Q: The target is a winged helix DNA-binding domain-containing protein from unclassified Bdellovibrionales.

Target sequence: MGQMEFDRIIHQPVRTRIVAFLAKHGPTDYVTLRDQLGLSDGHMTTHMRELIGAEYVRFEKEFVDNKKPRTTYKLNATGRKRFAAYREVLKKLVEDRTNRRAEAV

Starting nanobody, numbered sequentially: QVQLQESGGGTVQPGGSLKLSCSAAPEIARKITAMGWFRQAPGQEREFVAGIFWYTGTTYYADSVKGRFTISRDNAMNAVYLQMNSVKAEDTAVYYCAAEVLEFRGGEPEYEIYWGQGTQVTVSS

A: The structures and binding effects here may be plausible, but all are computed rather than measured.

Q: The first step changes nanobody Thr33 to Glu in CDR1 and Tyr55 to His in CDR2. What happens?

A: Both originals touch the target's Gly53, and Tyr55 also lies against its Glu50 and Ala54. The pair is expected to hurt badly and is dropped. No reliable binding arrangement emerges, so neither mutation can be singled out.

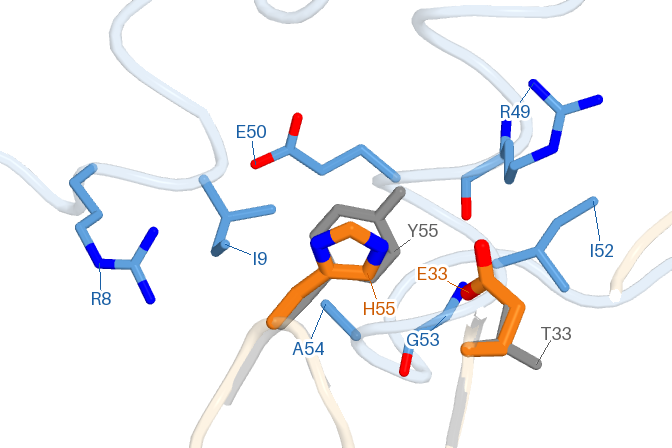
Thr33 to Glu and Tyr55 to His overlaid on the earlier pose, with old side chains gray, new ones orange and target residues, including Glu50, Gly53 and Ala54, blue. Each close-up shows one of several predicted models, with close polar atoms joined by dashes; the text follows the consensus of the predictions, so the two can differ.

Q: What about Tyr111 to Trp, in CDR3?

A: Tyr111 rests on Phe59 in a target strand. The modelled interaction gets stronger, making this the current lead. Trp keeps Phe59 and reaches Ile52 on the neighboring helix, so its larger ring probably covers more of this hydrophobic patch.

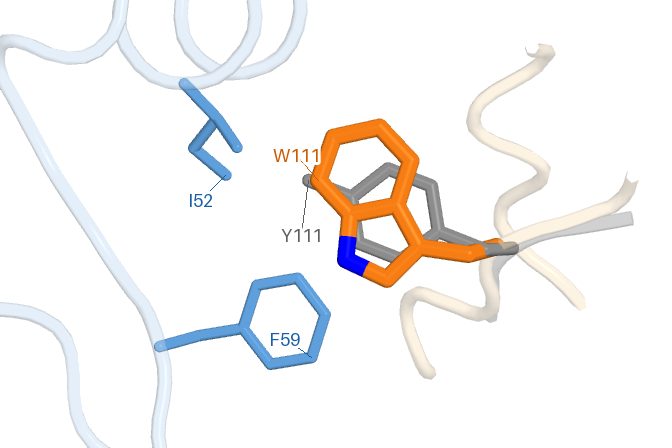
Tyr111 to Trp beside target Ile52 and Phe59.

Q: And Phe104 to Gln, in the same loop?

A: Phe104 sits against the target's helical Thr45, Met48 and Arg49. The variant is expected to be a weaker binder and is set aside. Gln hydrogen-bonds to Thr45 and the Asp41 backbone, but leaves Met48 and Arg49. The nanobody shifts, and its Leu102 loses target Ile52 and Phe59. Polar bonds seem a poor substitute for the ring's packing.

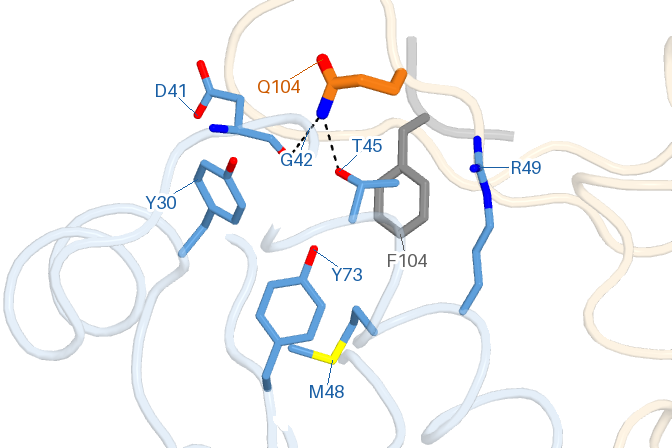
Phe104 to Gln near target Asp41, Thr45, Met48 and Arg49.

Q: How does Tyr55 to Phe fare with Trp111 to Ile?

A: In the current lead, Tyr55 covers target Arg49, Glu50 and Gly53, while Trp111 spans Ile52 and Phe59. The combination is inferior by the score and is not kept. Phe retains those contacts and adds a backbone hydrogen bond to target Arg8, but Ile reaches only Phe59. Losing Ile52 is a plausible cause, though the missing hydroxyl could also matter.

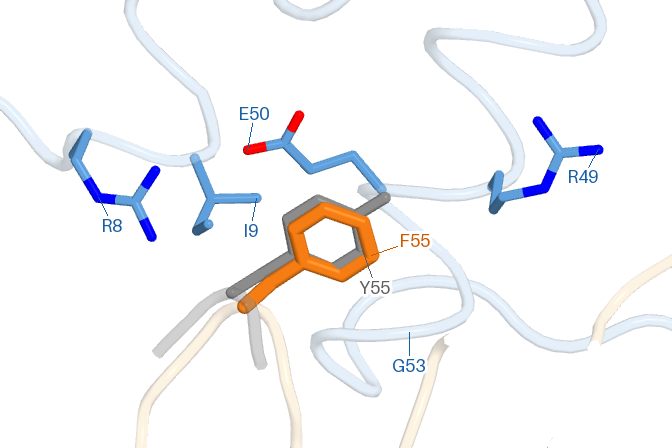
Tyr55 to Phe near target Arg8, Arg49, Glu50 and Gly53.

Q: Next come Phe53 to Arg in CDR2 and Phe104 to Trp. What do they do?

A: Nanobody Phe53 touches target Glu55, and Phe104 lies on Thr45, Met48 and Arg49. Together the mutations are expected to help, and both enter the current lead. Arg hydrogen-bonds to the backbone of target Gly53. Trp keeps the old contacts, adds Tyr30 and Ile52, and hydrogen-bonds to Tyr73. A broad ring with an NH donor seems to suit this site, but the credit cannot be divided.

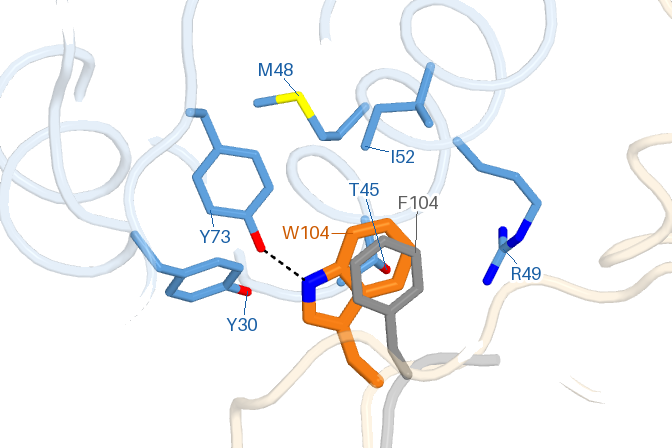
Phe104 to Trp among target Tyr30, Thr45, Met48, Arg49, Ile52 and Tyr73.

Q: What does Leu102 to Thr do in CDR3?

A: Leu102 nestles against target Arg49, Ile52 and Phe59, with a backbone hydrogen bond to Arg49. This variant is expected to be a much weaker binder and is discarded. The prediction finds no dependable placement. Shorter and more polar, Thr probably cannot fill the space as Leu does.

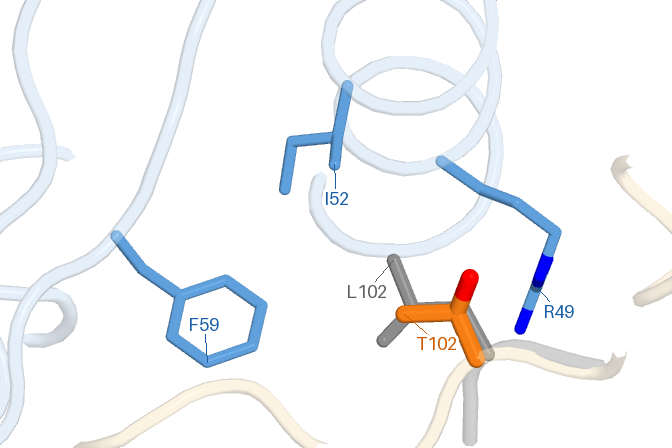
Leu102 to Thr overlaid on the earlier pose, with target Arg49, Ile52 and Phe59.

Q: Suppose Tyr55 to Glu comes with Glu103 to Asp, in CDR3?

A: Tyr55 covers target Arg49, Glu50 and Gly53, whereas Glu103 only grazes Arg49. The modelled interaction gets weaker, so the current lead stands. Asp forms a salt bridge with Arg49. The nanobody's new Glu55 gains a backbone hydrogen bond to Arg8, but packs only on Glu50. Losing the ring and placing two acids together may outweigh the bridge.

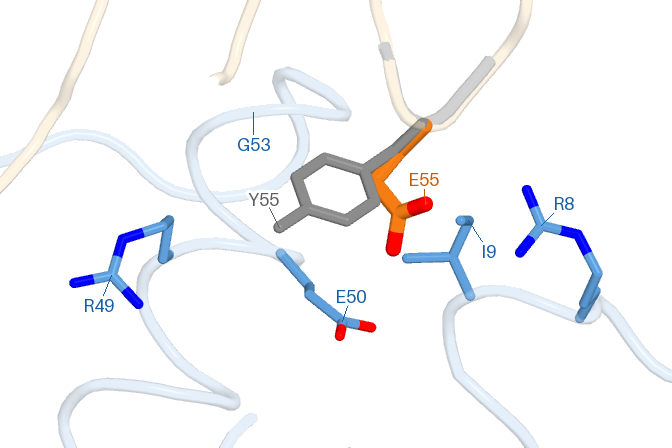
Tyr55 to Glu near target Arg8, Arg49, Glu50 and Gly53.

Q: And Tyr55 to Glu with Lys31 to Gly, in CDR1?

A: Both original residues lean on target Arg49, with Tyr55 extending to Glu50 and Gly53. This pair is far inferior by the score and is dropped. No convincing complex is predicted. Removing two supports from Arg49 may be responsible, and Gly could also loosen the loop.

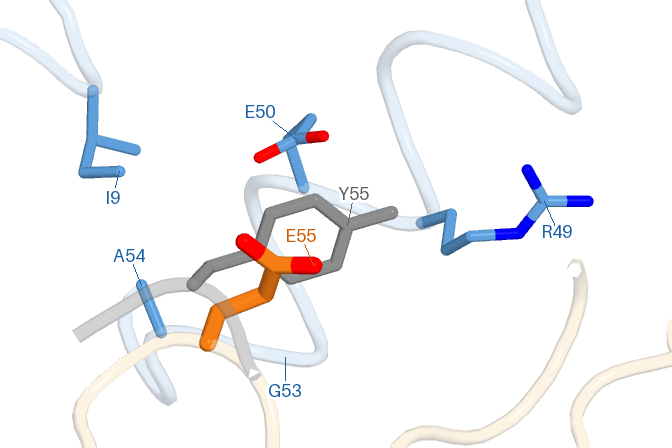
Tyr55 to Glu beside target Arg49, Glu50 and Gly53.

Q: What follows from Tyr55 to Phe with Trp111 to Leu?

A: Tyr55 lies along target Arg49, Glu50 and Gly53, and Trp111 on Ile52 and Phe59. The modelled interaction gets much weaker, and neither mutation stays. Phe preserves its contacts, but Leu touches only Phe59. Nanobody Leu102 loses Ile52 and its hydrogen bond to Arg49, despite new polar contacts from CDR1 and CDR2. Trp111 may therefore help seat Leu102, though this pair cannot establish that.

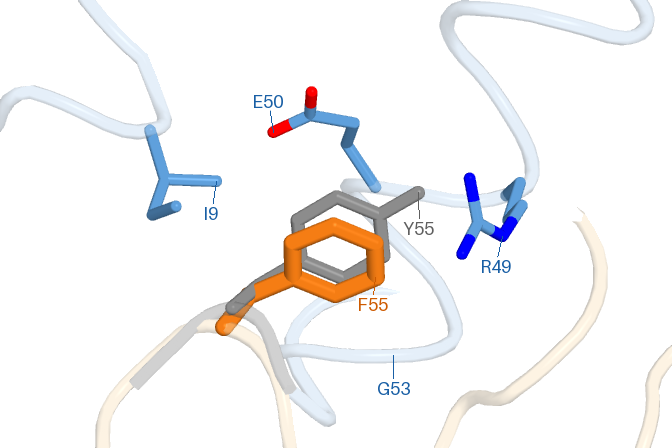
Tyr55 to Phe with target Ile9, Arg49, Glu50 and Gly53.

Q: How about Glu108 to Gln, in CDR3?

A: Glu108 hydrogen-bonds to Thr71 on a target strand. The modelled interaction is essentially unchanged, and the current lead keeps Glu. Gln preserves that bond, touches target Pro69 and hydrogen-bonds to its backbone. The negative charge appears dispensable.

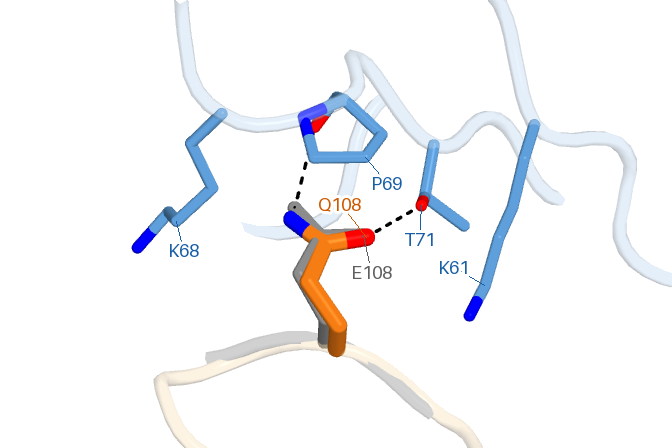
Glu108 to Gln near target Pro69 and Thr71.

Q: What does Tyr55 to Arg do alone?

A: It replaces the ring over target Arg49, Glu50 and Gly53. The mutation is expected to hurt greatly and is rejected. Arg makes a salt bridge with Glu50 but gives up the other two residues. Charge pairing apparently cannot replace a flat ring against the helix, where Gly53 leaves room for close approach.

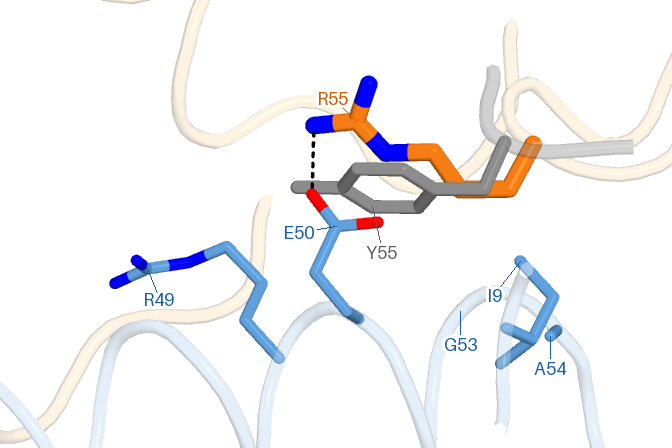
Tyr55 to Arg beside target Arg49, Glu50 and Gly53.

Q: And Thr56 to Arg in CDR2, with Glu103 to Thr?

A: Nanobody Thr56 touches target Ala54, and Glu103 just brushes Arg49. The variant is about level by the score and is not adopted. Arg keeps Ala54 and adds the target's Tyr56, while Thr103 remains marginal. Both positions seem tolerant, unless opposing effects cancel.

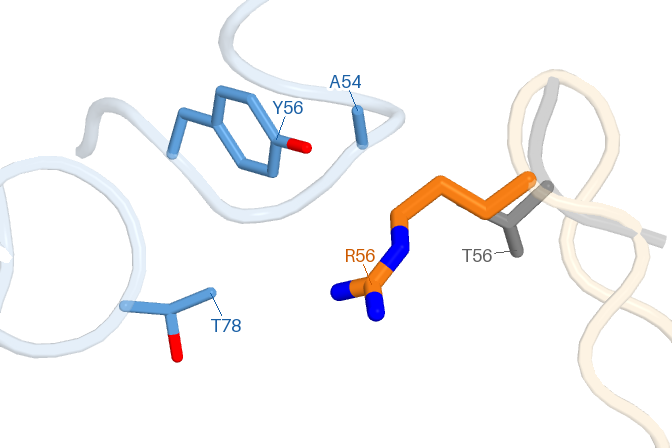
Thr56 to Arg near target Ala54, Tyr56 and Thr78.

Q: What happens with Trp104 to Phe and Trp111 to Tyr?

A: Trp104 contacts target Tyr30, Thr45, Met48, Arg49, Ile52 and Tyr73, while Trp111 covers Ile52 and Phe59. Restoring the starting residues is expected to hurt, so both tryptophans stay. Neither smaller ring reaches Ile52, and Phe104 also loses Tyr30 and the Tyr73 hydrogen bond. Ring size likely matters beyond aromatic character alone.

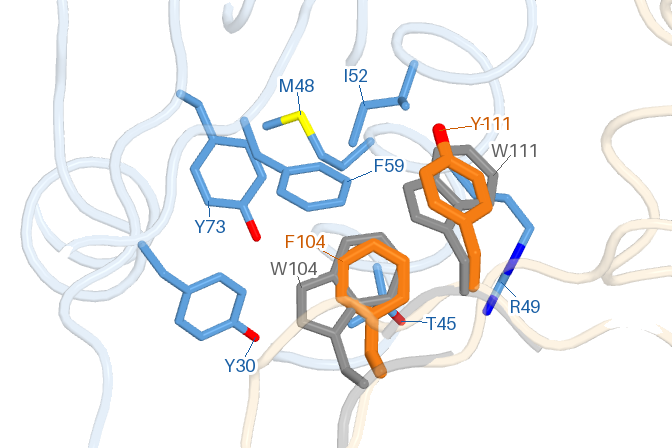
Trp104 to Phe and Trp111 to Tyr around target Tyr30, Ile52, Phe59 and Tyr73.

Q: What about Leu102 to Tyr with Trp104 to Thr?

A: The originals share target Arg49 and Ile52, with Leu102 reaching Phe59 and Trp104 stretching toward Tyr30 and Tyr73. A much weaker binder is expected, and the pair is discarded. Its position on the target is uncertain. Thr offers little of Trp's surface and Tyr may fit awkwardly, but their effects are inseparable here.

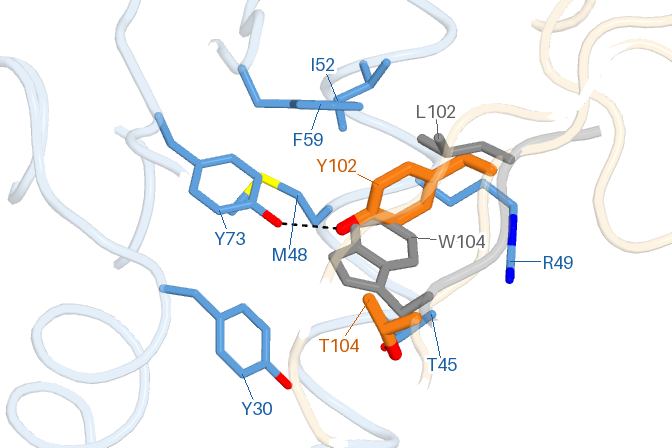
Leu102 to Tyr and Trp104 to Thr near target Met48, Arg49, Ile52 and Phe59.

Q: And Leu102 to Arg with Glu103 to Arg?

A: Leu102 contacts target Arg49, Ile52 and Phe59, while Glu103 hardly meets Arg49. The variant is far inferior by the score, leaving the current lead in place. No trustworthy pose results. Two positive charges beside Arg49, one replacing a hydrophobic contact, are plausibly unfavorable.

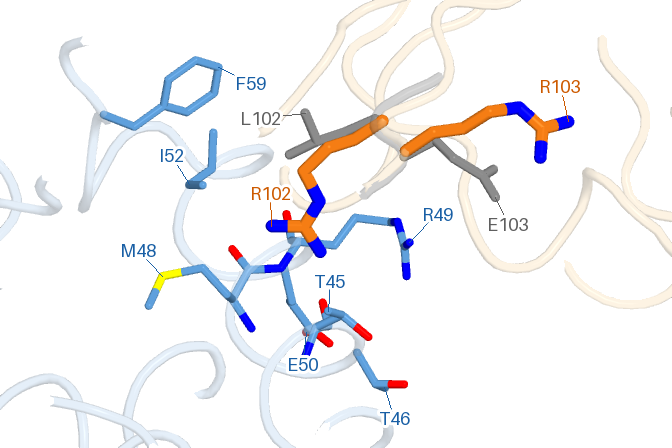
Leu102 to Arg and Glu103 to Arg overlaid on the earlier pose, with target Arg49, Ile52 and Phe59.

Q: How do Arg30 to His in CDR1 and Pro109 to Gly in CDR3 fare?

A: Nanobody Arg30 skims target Arg49. Pro109 rests on target Phe59, Lys61 and Thr71, with a backbone hydrogen bond to Lys61. The mutations are expected to hurt severely and are dropped. The prediction settles on no clear arrangement. Gly removes both packing and loop rigidity, making it the likelier cause, though it is not isolated.

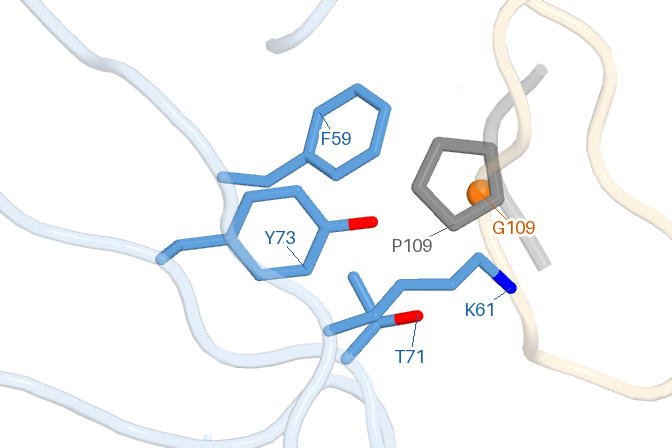
Pro109 to Gly near target Phe59, Lys61 and Thr71.

Q: What comes of Leu102 to Tyr with Trp111 to Met?

A: Both originals cover target Ile52 and Phe59, and Leu102 also engages Arg49. The modelled interaction gets far weaker, so neither is carried forward. Tyr keeps Ile52, Phe59 and the backbone bond but stops packing on Arg49, while Met makes no lasting contact. The Leu and Trp shapes seem to fit this patch better.

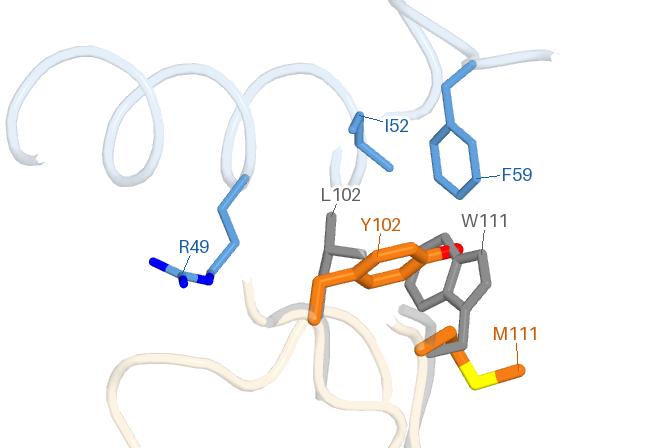
Leu102 to Tyr and Trp111 to Met with target Arg49, Ile52 and Phe59.

Q: And Glu103 to Asp with Gly107 to Tyr, both in CDR3?

A: Glu103 only grazes target Arg49, and Gly107 has no consistent contact. The variant is expected to be a stronger binder and becomes the current lead. Asp forms a salt bridge with Arg49. Tyr packs on target Tyr30 and Val31 and hydrogen-bonds to Arg34. Both plausibly contribute by extending the interface while preserving its center, but neither is tested alone.

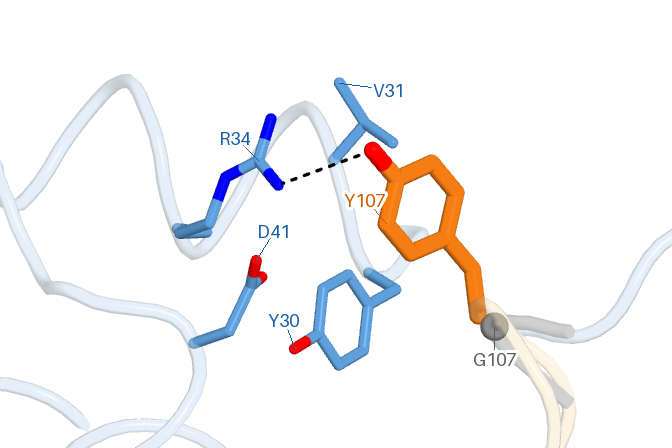
Gly107 to Tyr beside target Tyr30, Val31 and Arg34.

Q: Which design is best overall?

A: That one, which is far superior to the start by the score and has a confidently predicted interface. It carries Phe53 to Arg, Glu103 to Asp, Phe104 to Trp, Gly107 to Tyr and Tyr111 to Trp.

Final sequence: QVQLQESGGGTVQPGGSLKLSCSAAPEIARKITAMGWFRQAPGQEREFVAGIRWYTGTTYYADSVKGRFTISRDNAMNAVYLQMNSVKAEDTAVYYCAAEVLDWRGYEPEWEIYWGQGTQVTVSS

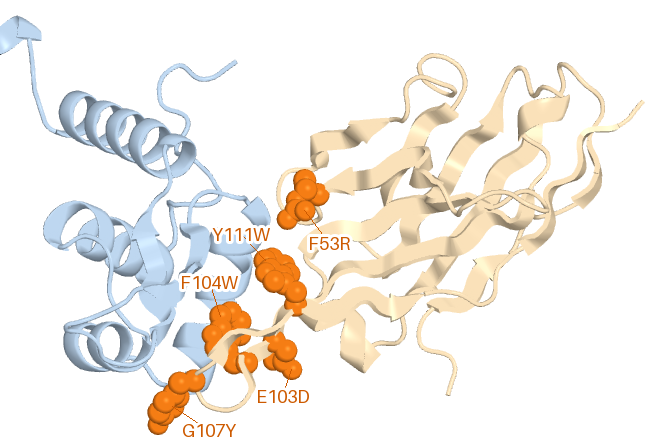
The whole final complex, with the target pale blue, the nanobody pale orange and side chains that differ from the start as orange spheres.

Q: What does this target want from a binder?

A: The predictions favor close hydrophobic packing from CDR3. Nanobody Leu102 and Trp111 cover target Ile52 and Phe59, Trp104 fills the site around Met48 and bonds to Tyr73, and Pro109 lies on the strands. In CDR2, they favor the Tyr55 ring over target Arg49, Glu50 and Gly53.

Around that center, the favored design offers nanobody Asp103 to target Arg49, Arg53 to the Gly53 backbone, and Tyr107 to Tyr30, Val31 and Arg34, although each arrives with another mutation. Nanobody positions 56 and 108 appear more forgiving.

The predictions argue against shrinking either tryptophan, putting polar residues at 102 or charged ones at 55, and, less certainly, placing Gly at 31 or 109. Here, a new hydrogen bond or salt bridge is not expected to repay the loss of a well-seated ring.